# A nanobody against a repressor protein

Target, a repressor protein: MKDRELIERLGGTAAVAVSLGTSYQRVYNWTTRGIPPAVKLEHPELFLSEEPPVLPRRKRGRAAKPSEETPEPTP

Starting binder, a nanobody (VHH): QVQLVESGGALVQPGGSLRLSCAASGFTSSIYIARWYRQAPGKEREWVAGMLYYNGQTSYEDSVKGRFTISRDDARNTVYLQMNSLKPEDTAVYYCNVYSGQNYWGQGTQVTVSS

Predicted starting complex, target first:
């Protein structure tokens, strides 16, 4: 699966950016340049999964339910 | 029965080299990434190096770039960390980590860099 297609399957640039706590522009650049290896290594459950999840995006007019995962130590 | 066994840790002089091995066994699903971490006494465990299996791309922590190389031998189901130009600050227990649907950890191998 190409990285652009993976970002779309995960819910699109905005959903990925929200999920990772990073900017829309940074994730948008990945759709043309590829997802950096360091990012894939940091988030294998998203980018290296056999069945990628569909990430929630915030619904307009409602706060997203807080989601807190216990991450592995970051590189 | 997934098992990761590290080996190759030793006492070595500054400037020396070591190759660590991580033998993987019992995996029924594909391995997607391999990583090396290290932990010095009294410090938190830190990431050192990682490799994406599907395309071989690698990434390294800044302090080890150009000195350490992660690699693998698929026939032996083994991941390596080649460590060159070793420094006293590289002294730590080195841990292998593999992601295959979930994270698996080895028990670690001690590397000591001292005169």
């Amino acid at each position: 699966m190409k990285d652009r297609e993976l970002i779309e399957r995960l819910g699109g640039t905005a959903a990925v950016a929200v999920s990772l706590g990073t900017s829309y522009q940074r994730v948008y650049n990945w759709t043309t340049r590829g997802i950096p290896p360091a990012v894939k290594l940091e988030h294998p459950e998203l980018f290296l999964s056999e069945e990628p999840p569909v990430l929630p995006r915030r619904k307009r007019g409602r706060a997203a339910k807080p989601s807190e995962e216990t991450p592995e130590p970051t590189p | 029965q997934v098992q990761l066994v590290e080996s190759g840790g030793a006492l070595v002089q500054p400037g020396g080299s070591l190759r660590l091995s991580c033998a993987a066994s019992g995996f029924t699903s594909s391995i997607y990434i391999a990583r090396w971490y290290r932990q010095a006494p009294g410090k938190e465990r830190e990431w050192v190096a990682g490799m994406l299996y599907y395309n071989g791309q690698t990434s390294y922590e800044d302090s080890v770039k150009g000195r350490f190389t992660i690699s693998r031998d698929d026939a032996r189901n083994t991941v390596y960390l080649q460590m060159n130009s070793l420094k006293p600050e590289d002294t730590a227990v080195y841990y292998c980590n593999v992601y295959s649907g979930q994270n698996y950890w080895g028990q670690g191998t001690q590397v000591t860099v001292s005169s």

The site ran from the target's helical P37, A38, K40, L41 and P44 to the loop bearing L48 and E50. The binder's CDR2 covered the P37 end, its CDR1 spanned L41 to E50, and its CDR3 met P44. Numbering is sequential along each chain and follows no antibody scheme.

Every structure and change in binding here was computed by a model that judged predicted interfaces, and none was measured. Each mutant was made from, and compared with, the best design so far, called the incumbent.

## CDR3 and CDR2 along the helical surface

The first mutation was Y99→P, at a CDR3 tyrosine that lay against the target's P44. The variant showed far poorer predicted binding. The model could not place it reliably. Proline removes the aromatic ring and constrains the backbone, and either might have been responsible.

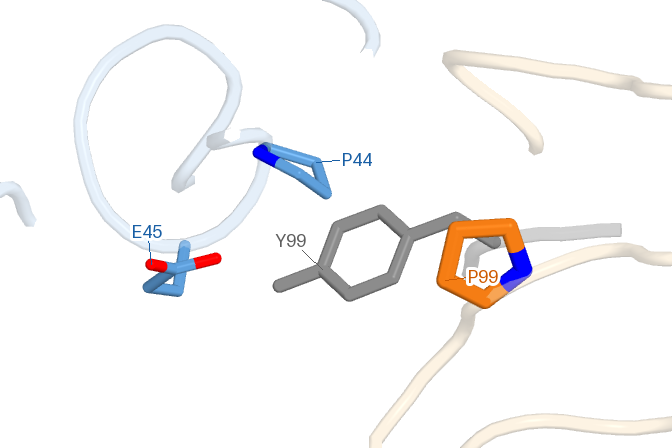
Y99→P laid onto the earlier pose near target P44 and E45, with the old side chain gray, the new one orange and the target's residues blue. These views use one predicted model apiece and draw its polar contacts as dashes; the discussion ignores those that don't recur across predictions.

S59→G removed a small CDR2 side chain resting on the target's A38. In the model, this seemed highly unfavorable to binding. No dependable pose emerged. The lost contact may have mattered, or glycine may have made the binder too flexible there.

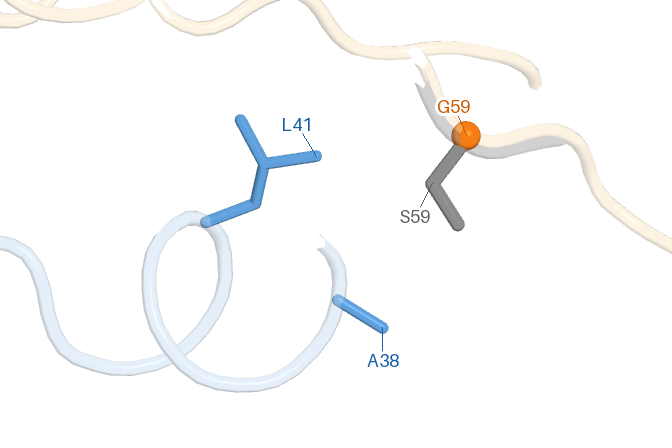
S59→G laid onto the earlier pose near target A38 and L41.

The binder was next altered by Y54→R, T58→K and Y99→N. Y54 had hydrogen-bonded to the target's K40 and leaned on L48, T58 had grazed P37, and Y99 had covered P44. The predicted grip was greatly loosened. The complex's arrangement became uncertain. Losing aromatic rings while adding positive charge near K40 could explain this, but no mutation could be singled out.

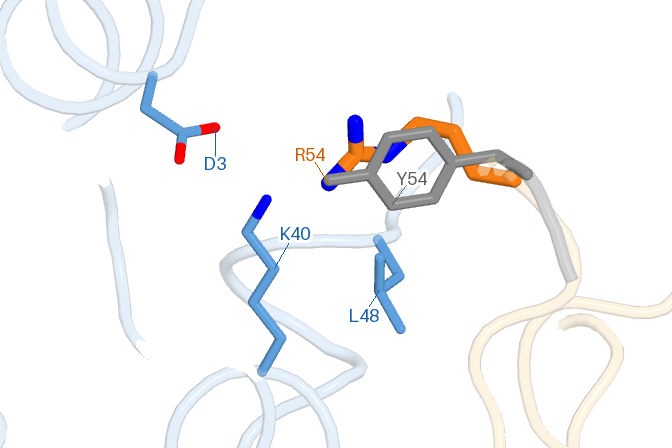
Y54→R laid onto the earlier pose near target D3, K40 and L48.

S59→R put a long, charged side chain where serine met the target's A38. The change seemed to hurt predicted binding. Again there was no trustworthy pose. With glycine also disfavored, this spot appeared to suit a small side chain, though not the absence of one.

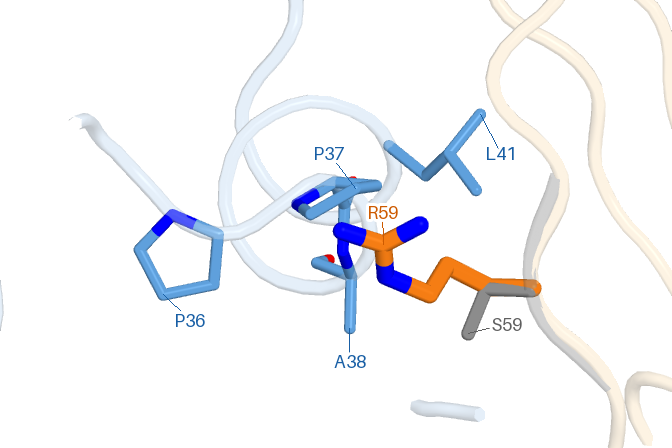
S59→R laid onto the earlier pose near target P36, P37, A38 and L41.

## CDR1 and its neighbors around the target's L48

Y32→L replaced a CDR1 tyrosine that contacted the target's L48 and E50 and hydrogen-bonded to the latter. With this mutation, the complex was predicted to be far more stable, and the mutant became the incumbent. Leucine kept the L48 contact but gave up the hydrogen bond. Perhaps the broad, rigid ring had fitted poorly enough to outweigh that bond.

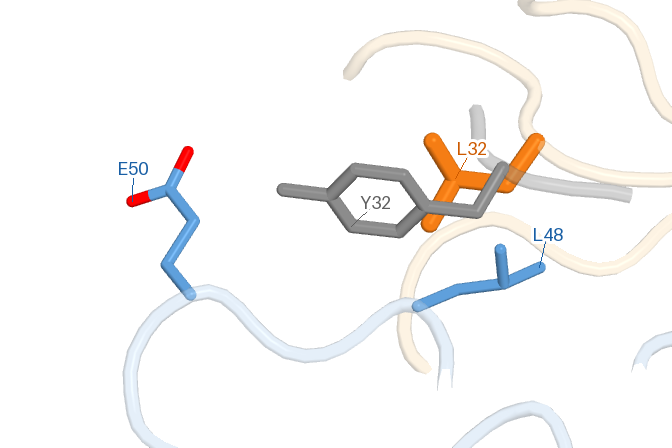
Y32→L beside target L48 and E50.

The next mutant combined L32→R, L52→I and Q57→F. L32 had touched the target's L48, L52 had spanned P37, K40, L41 and L48, and Q57 had rested on P37. This variant showed poorer predicted binding.

The pose shifted. R32 formed a salt bridge with the target's E50, I52 held only P37 and L41, and F57 covered P37 and A38. The binder's R35 and Y99 gained packing on L41 and E45 respectively, while its I33 lost L48 and its S59 lost A38. The losses may have outweighed the gains, but the individual effects were unresolved.

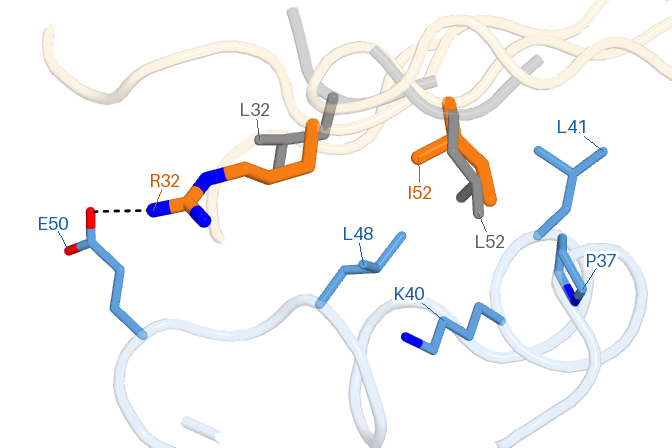
L52→I and L32→R among target P37, K40, L41, L48 and E50.

I33→A, L52→I and Y99→F were then introduced together. I33 had contacted the target's L41, P44 and L48, L52 the patch of P37, K40, L41 and L48, and Y99 just P44. The combination seemed favorable to predicted binding, and all three were carried forward.

In a shifted pose, A33 only skimmed the target, I52 kept leucine's partners, and F99 reached P44, E45, L48 and S49. The binder's R35 also settled against L41. Shrinking residue 33 may have let its neighbors approach, although the credit belonged to the set.

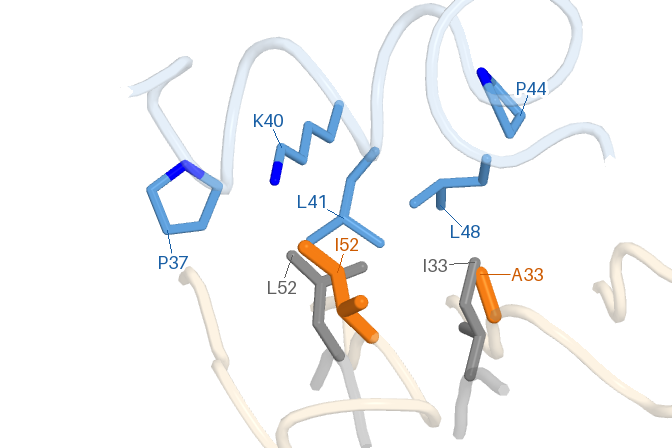
L52→I and I33→A among target P37, K40, L41, P44 and L48.

## CDR3 over the target's P44

The binder was altered by F99→S, removing the ring that lay across the target's P44, E45, L48 and S49. Its modelled grip was greatly loosened. Serine reached only P44, and the binder's R35 lost its packing on L41. A small polar group probably could not replace so much nonpolar surface.

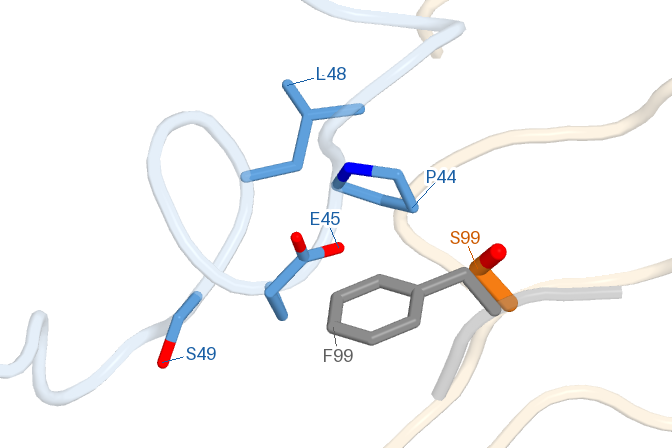
F99→S near target P44, E45, L48 and S49.

F99→Y restored a hydroxyl to the ring covering that same stretch. The change seemed to do little to predicted binding, and F99 stayed. Tyrosine contacted the target's P44 and E45. The ring therefore appeared to be what counted, and Y99→F was unlikely to explain the earlier gain alone.

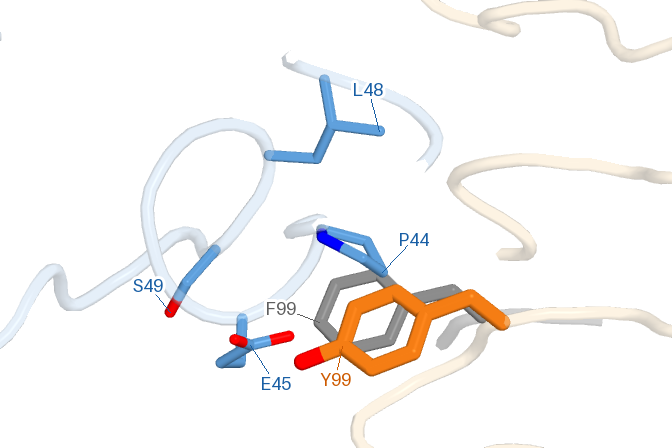
F99→Y near target P44, E45, L48 and S49.

## CDR2 facing the target's P37, K40 and L41

G50→Y added a large ring where the binder's glycine just brushed the target's L41. The resulting complex was predicted to be far less stable. No credible placement was found, probably because there was no room for tyrosine.

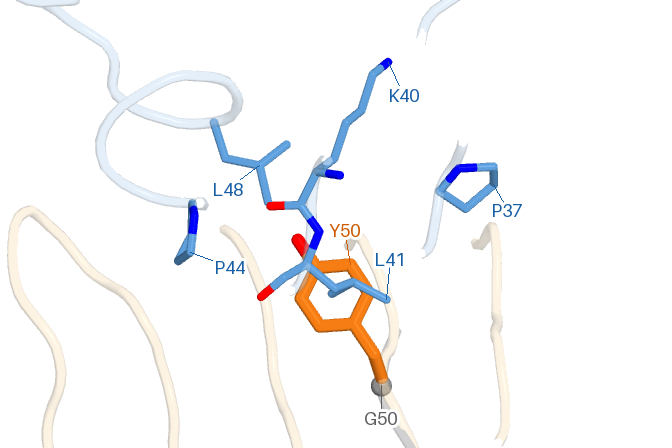
G50→Y laid onto the earlier pose among target P37, K40, L41, P44 and L48.

Q57→F was now made alone, replacing the glutamine on the target's P37. The variant showed poorer predicted binding. Phenylalanine touched P37, A38 and L41, but the pose moved and the binder's S59 lost A38, as in the earlier mutant containing F57. The ring apparently gained its contacts at the expense of the surrounding fit.

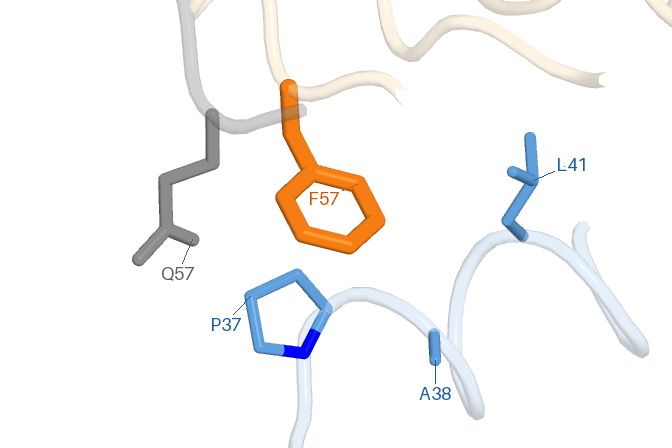
Q57→F beside target P37, A38 and L41.

I52→L, Q57→V and F99→Y came together. I52 had covered the target's P37, K40, L41 and L48, Q57 had met P37, and F99 had spanned P44 to S49. In the model, the set seemed unfavorable to binding. L52 and V57 kept their predecessors' partners and Y99 lost only S49, so the contacts explained little. Since F99→Y alone had been neutral, suspicion fell on the CDR2 pair.

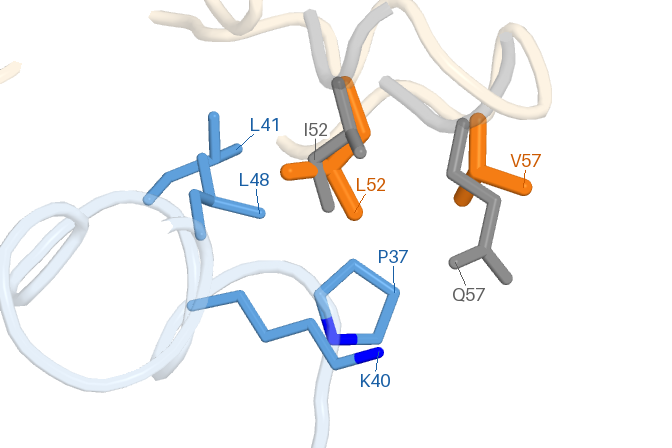
I52→L and Q57→V among target P37, K40, L41 and L48.

The binder was altered by Y54→S, removing the tyrosine that hydrogen-bonded to the target's K40 and lay against L48. Its predicted grip stayed about as it was, and Y54 was retained. Serine made no lasting contact, suggesting that the tyrosine's interactions contributed little overall.

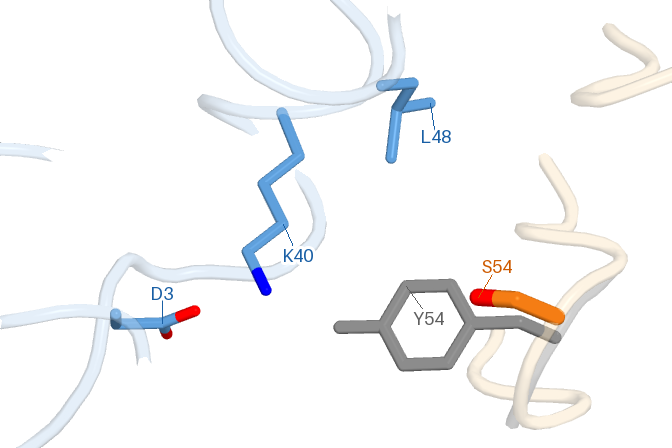
Y54→S near target D3, K40 and L48.

## CDR1 from the target's E50 to L41

L32→R was tried alone, at a leucine that by now only grazed the target's L48 and E50. The change seemed to help predicted binding, and this mutant became the incumbent. Arginine packed against both, hydrogen-bonded to the backbone of L48 and formed a salt bridge with E50. Its flexible reach and positive charge likely suited this acidic loop. Its earlier appearance in a poorer mutant had involved other mutations and a different background.

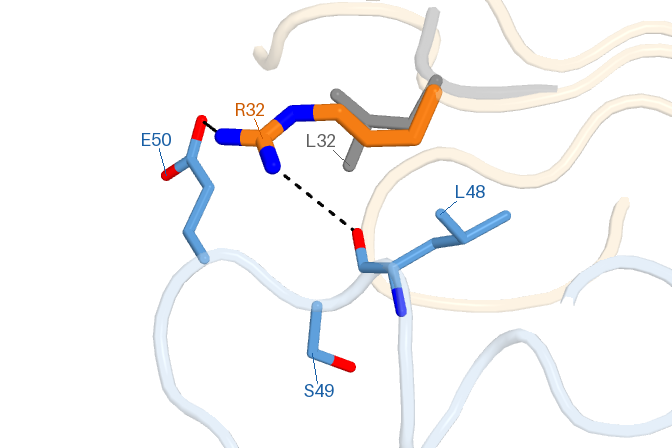
L32→R beside target L48, S49 and E50.

A34→G removed a binder methyl group at a position that scarcely met the target's L41. The complex was predicted to be about as stable as before, and A34 stayed. Glycine had no persistent contact, so little was apparently at stake.

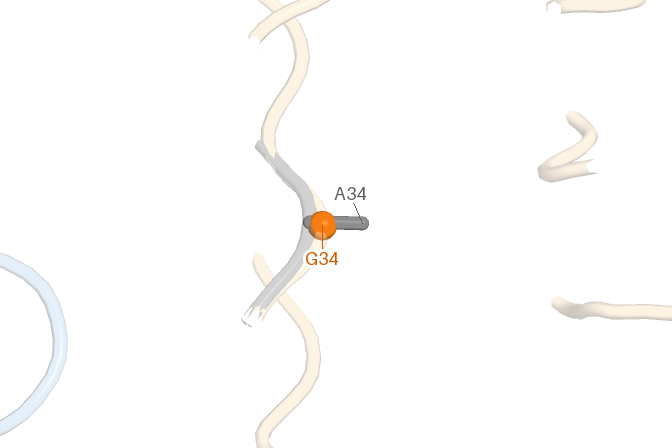
A34→G with the old binder laid onto the new pose and no target residue close enough to draw.

## CDR3 and CDR2 around the target's P44 and L41

F99→E put an acid in place of the ring on the target's P44, E45 and L48. The variant showed far poorer predicted binding. As with serine, only the P44 contact survived, and the binder's R35 lost its packing on L41. Losing the ring was the likely common cause, perhaps compounded by repulsion from the target's E45.

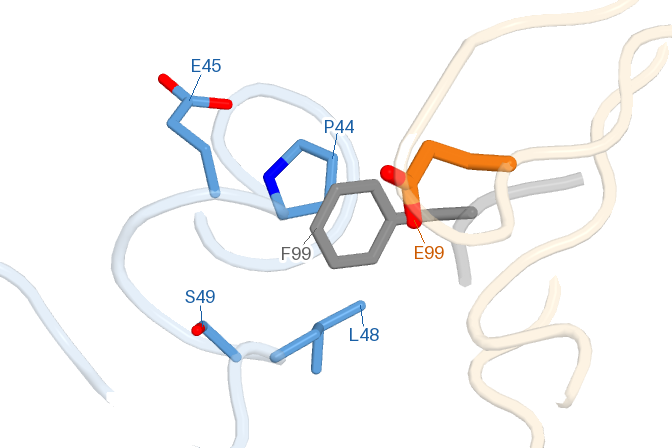
F99→E near target P44, E45, L48 and S49.

G50→R lengthened the binder position that lay just within reach of the target's L41. This seemed highly unfavorable to predicted binding. The model settled on no reliable pose. Tyrosine and arginine differ in chemistry but share bulk, which pointed to crowding.

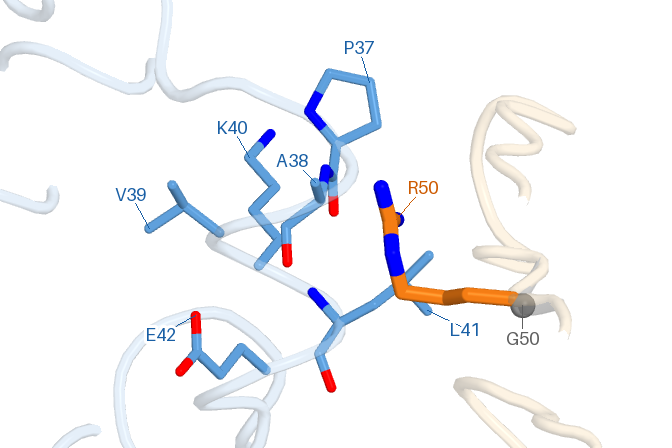
G50→R laid onto the earlier pose near target P37, A38, V39, K40, L41 and E42.

The binder was altered by Y54→T, again giving up the bond to the target's K40 and the contact with L48. Its modelled grip was essentially unchanged, and Y54 remained. Threonine did not steadily engage the target, and the salt bridge from the binder's R32 to the target's E50 disappeared too. This suggested that arginine's value did not rest on that bridge alone.

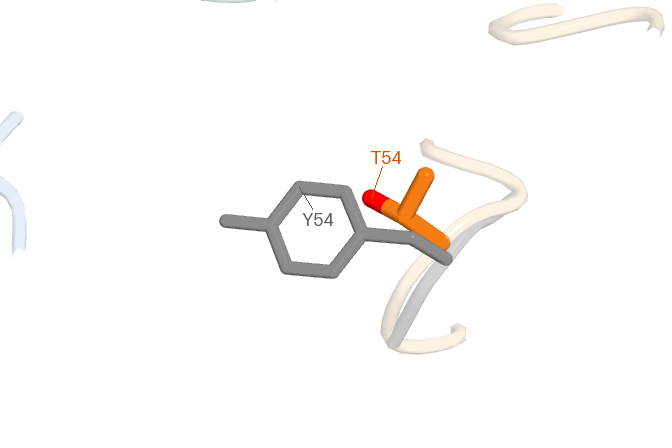
Y54→T with the old binder laid onto the new pose and no target residue close enough to draw.

## CDR1 against the target's L41

R35→M replaced an arginine that hydrogen-bonded to the backbone of the target's L41 and pressed against L41 and P44. The change seemed to do little to predicted binding, so R35 was kept. Methionine retained only the packing on L41, and its nonpolar chain may have compensated for the lost bond.

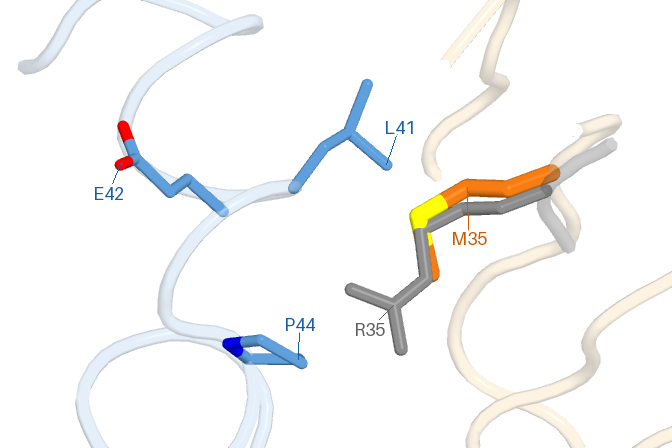
R35→M near target L41, E42 and P44.

## What the target wants from a binder

The best design overall carried Y32→R, I33→A, L52→I and Y99→F. It had a confidently modelled interface and was predicted to bind far better than the starting nanobody.

Final binder: QVQLVESGGALVQPGGSLRLSCAASGFTSSIRAARWYRQAPGKEREWVAGMIYYNGQTSYEDSVKGRFTISRDDARNTVYLQMNSLKPEDTAVYYCNVFSGQNYWGQGTQVTVSS

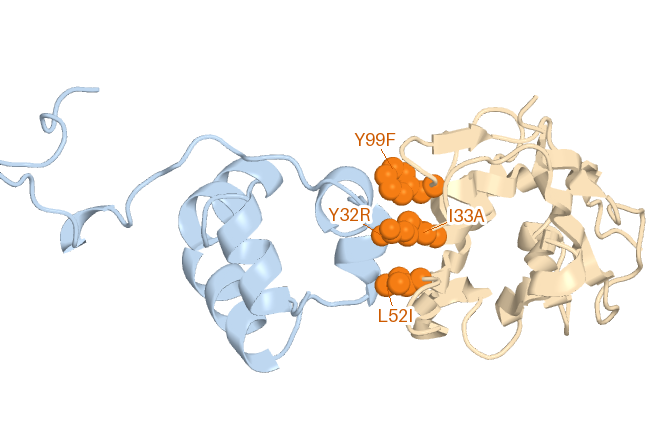
The final complex, with the target pale blue, the binder pale orange and the side chains that differ from the start as orange spheres.

The predictions favored an aromatic ring, phenylalanine or tyrosine, at binder position 99 over the target's P44 and E45. At binder position 32 they favored arginine, reaching the target's L48 and E50, over leucine, which had itself outdone tyrosine. Nonpolar I52 covered the target's P37, K40, L41 and L48 with a small A33 nearby, although those two mutations were supported only as part of a set.

The binder's G50, Q57 and S59 were best left alone, whereas positions 34, 35 and 54 tolerated the replacements tried. The predictions argued against bulk at binder position 50, phenylalanine at 57, glycine or arginine at 59, and proline, serine or glutamate at 99. Overall, they favored a close nonpolar fit around the target's L41, P44 and L48, with a long, positively charged side chain at the acidic edge.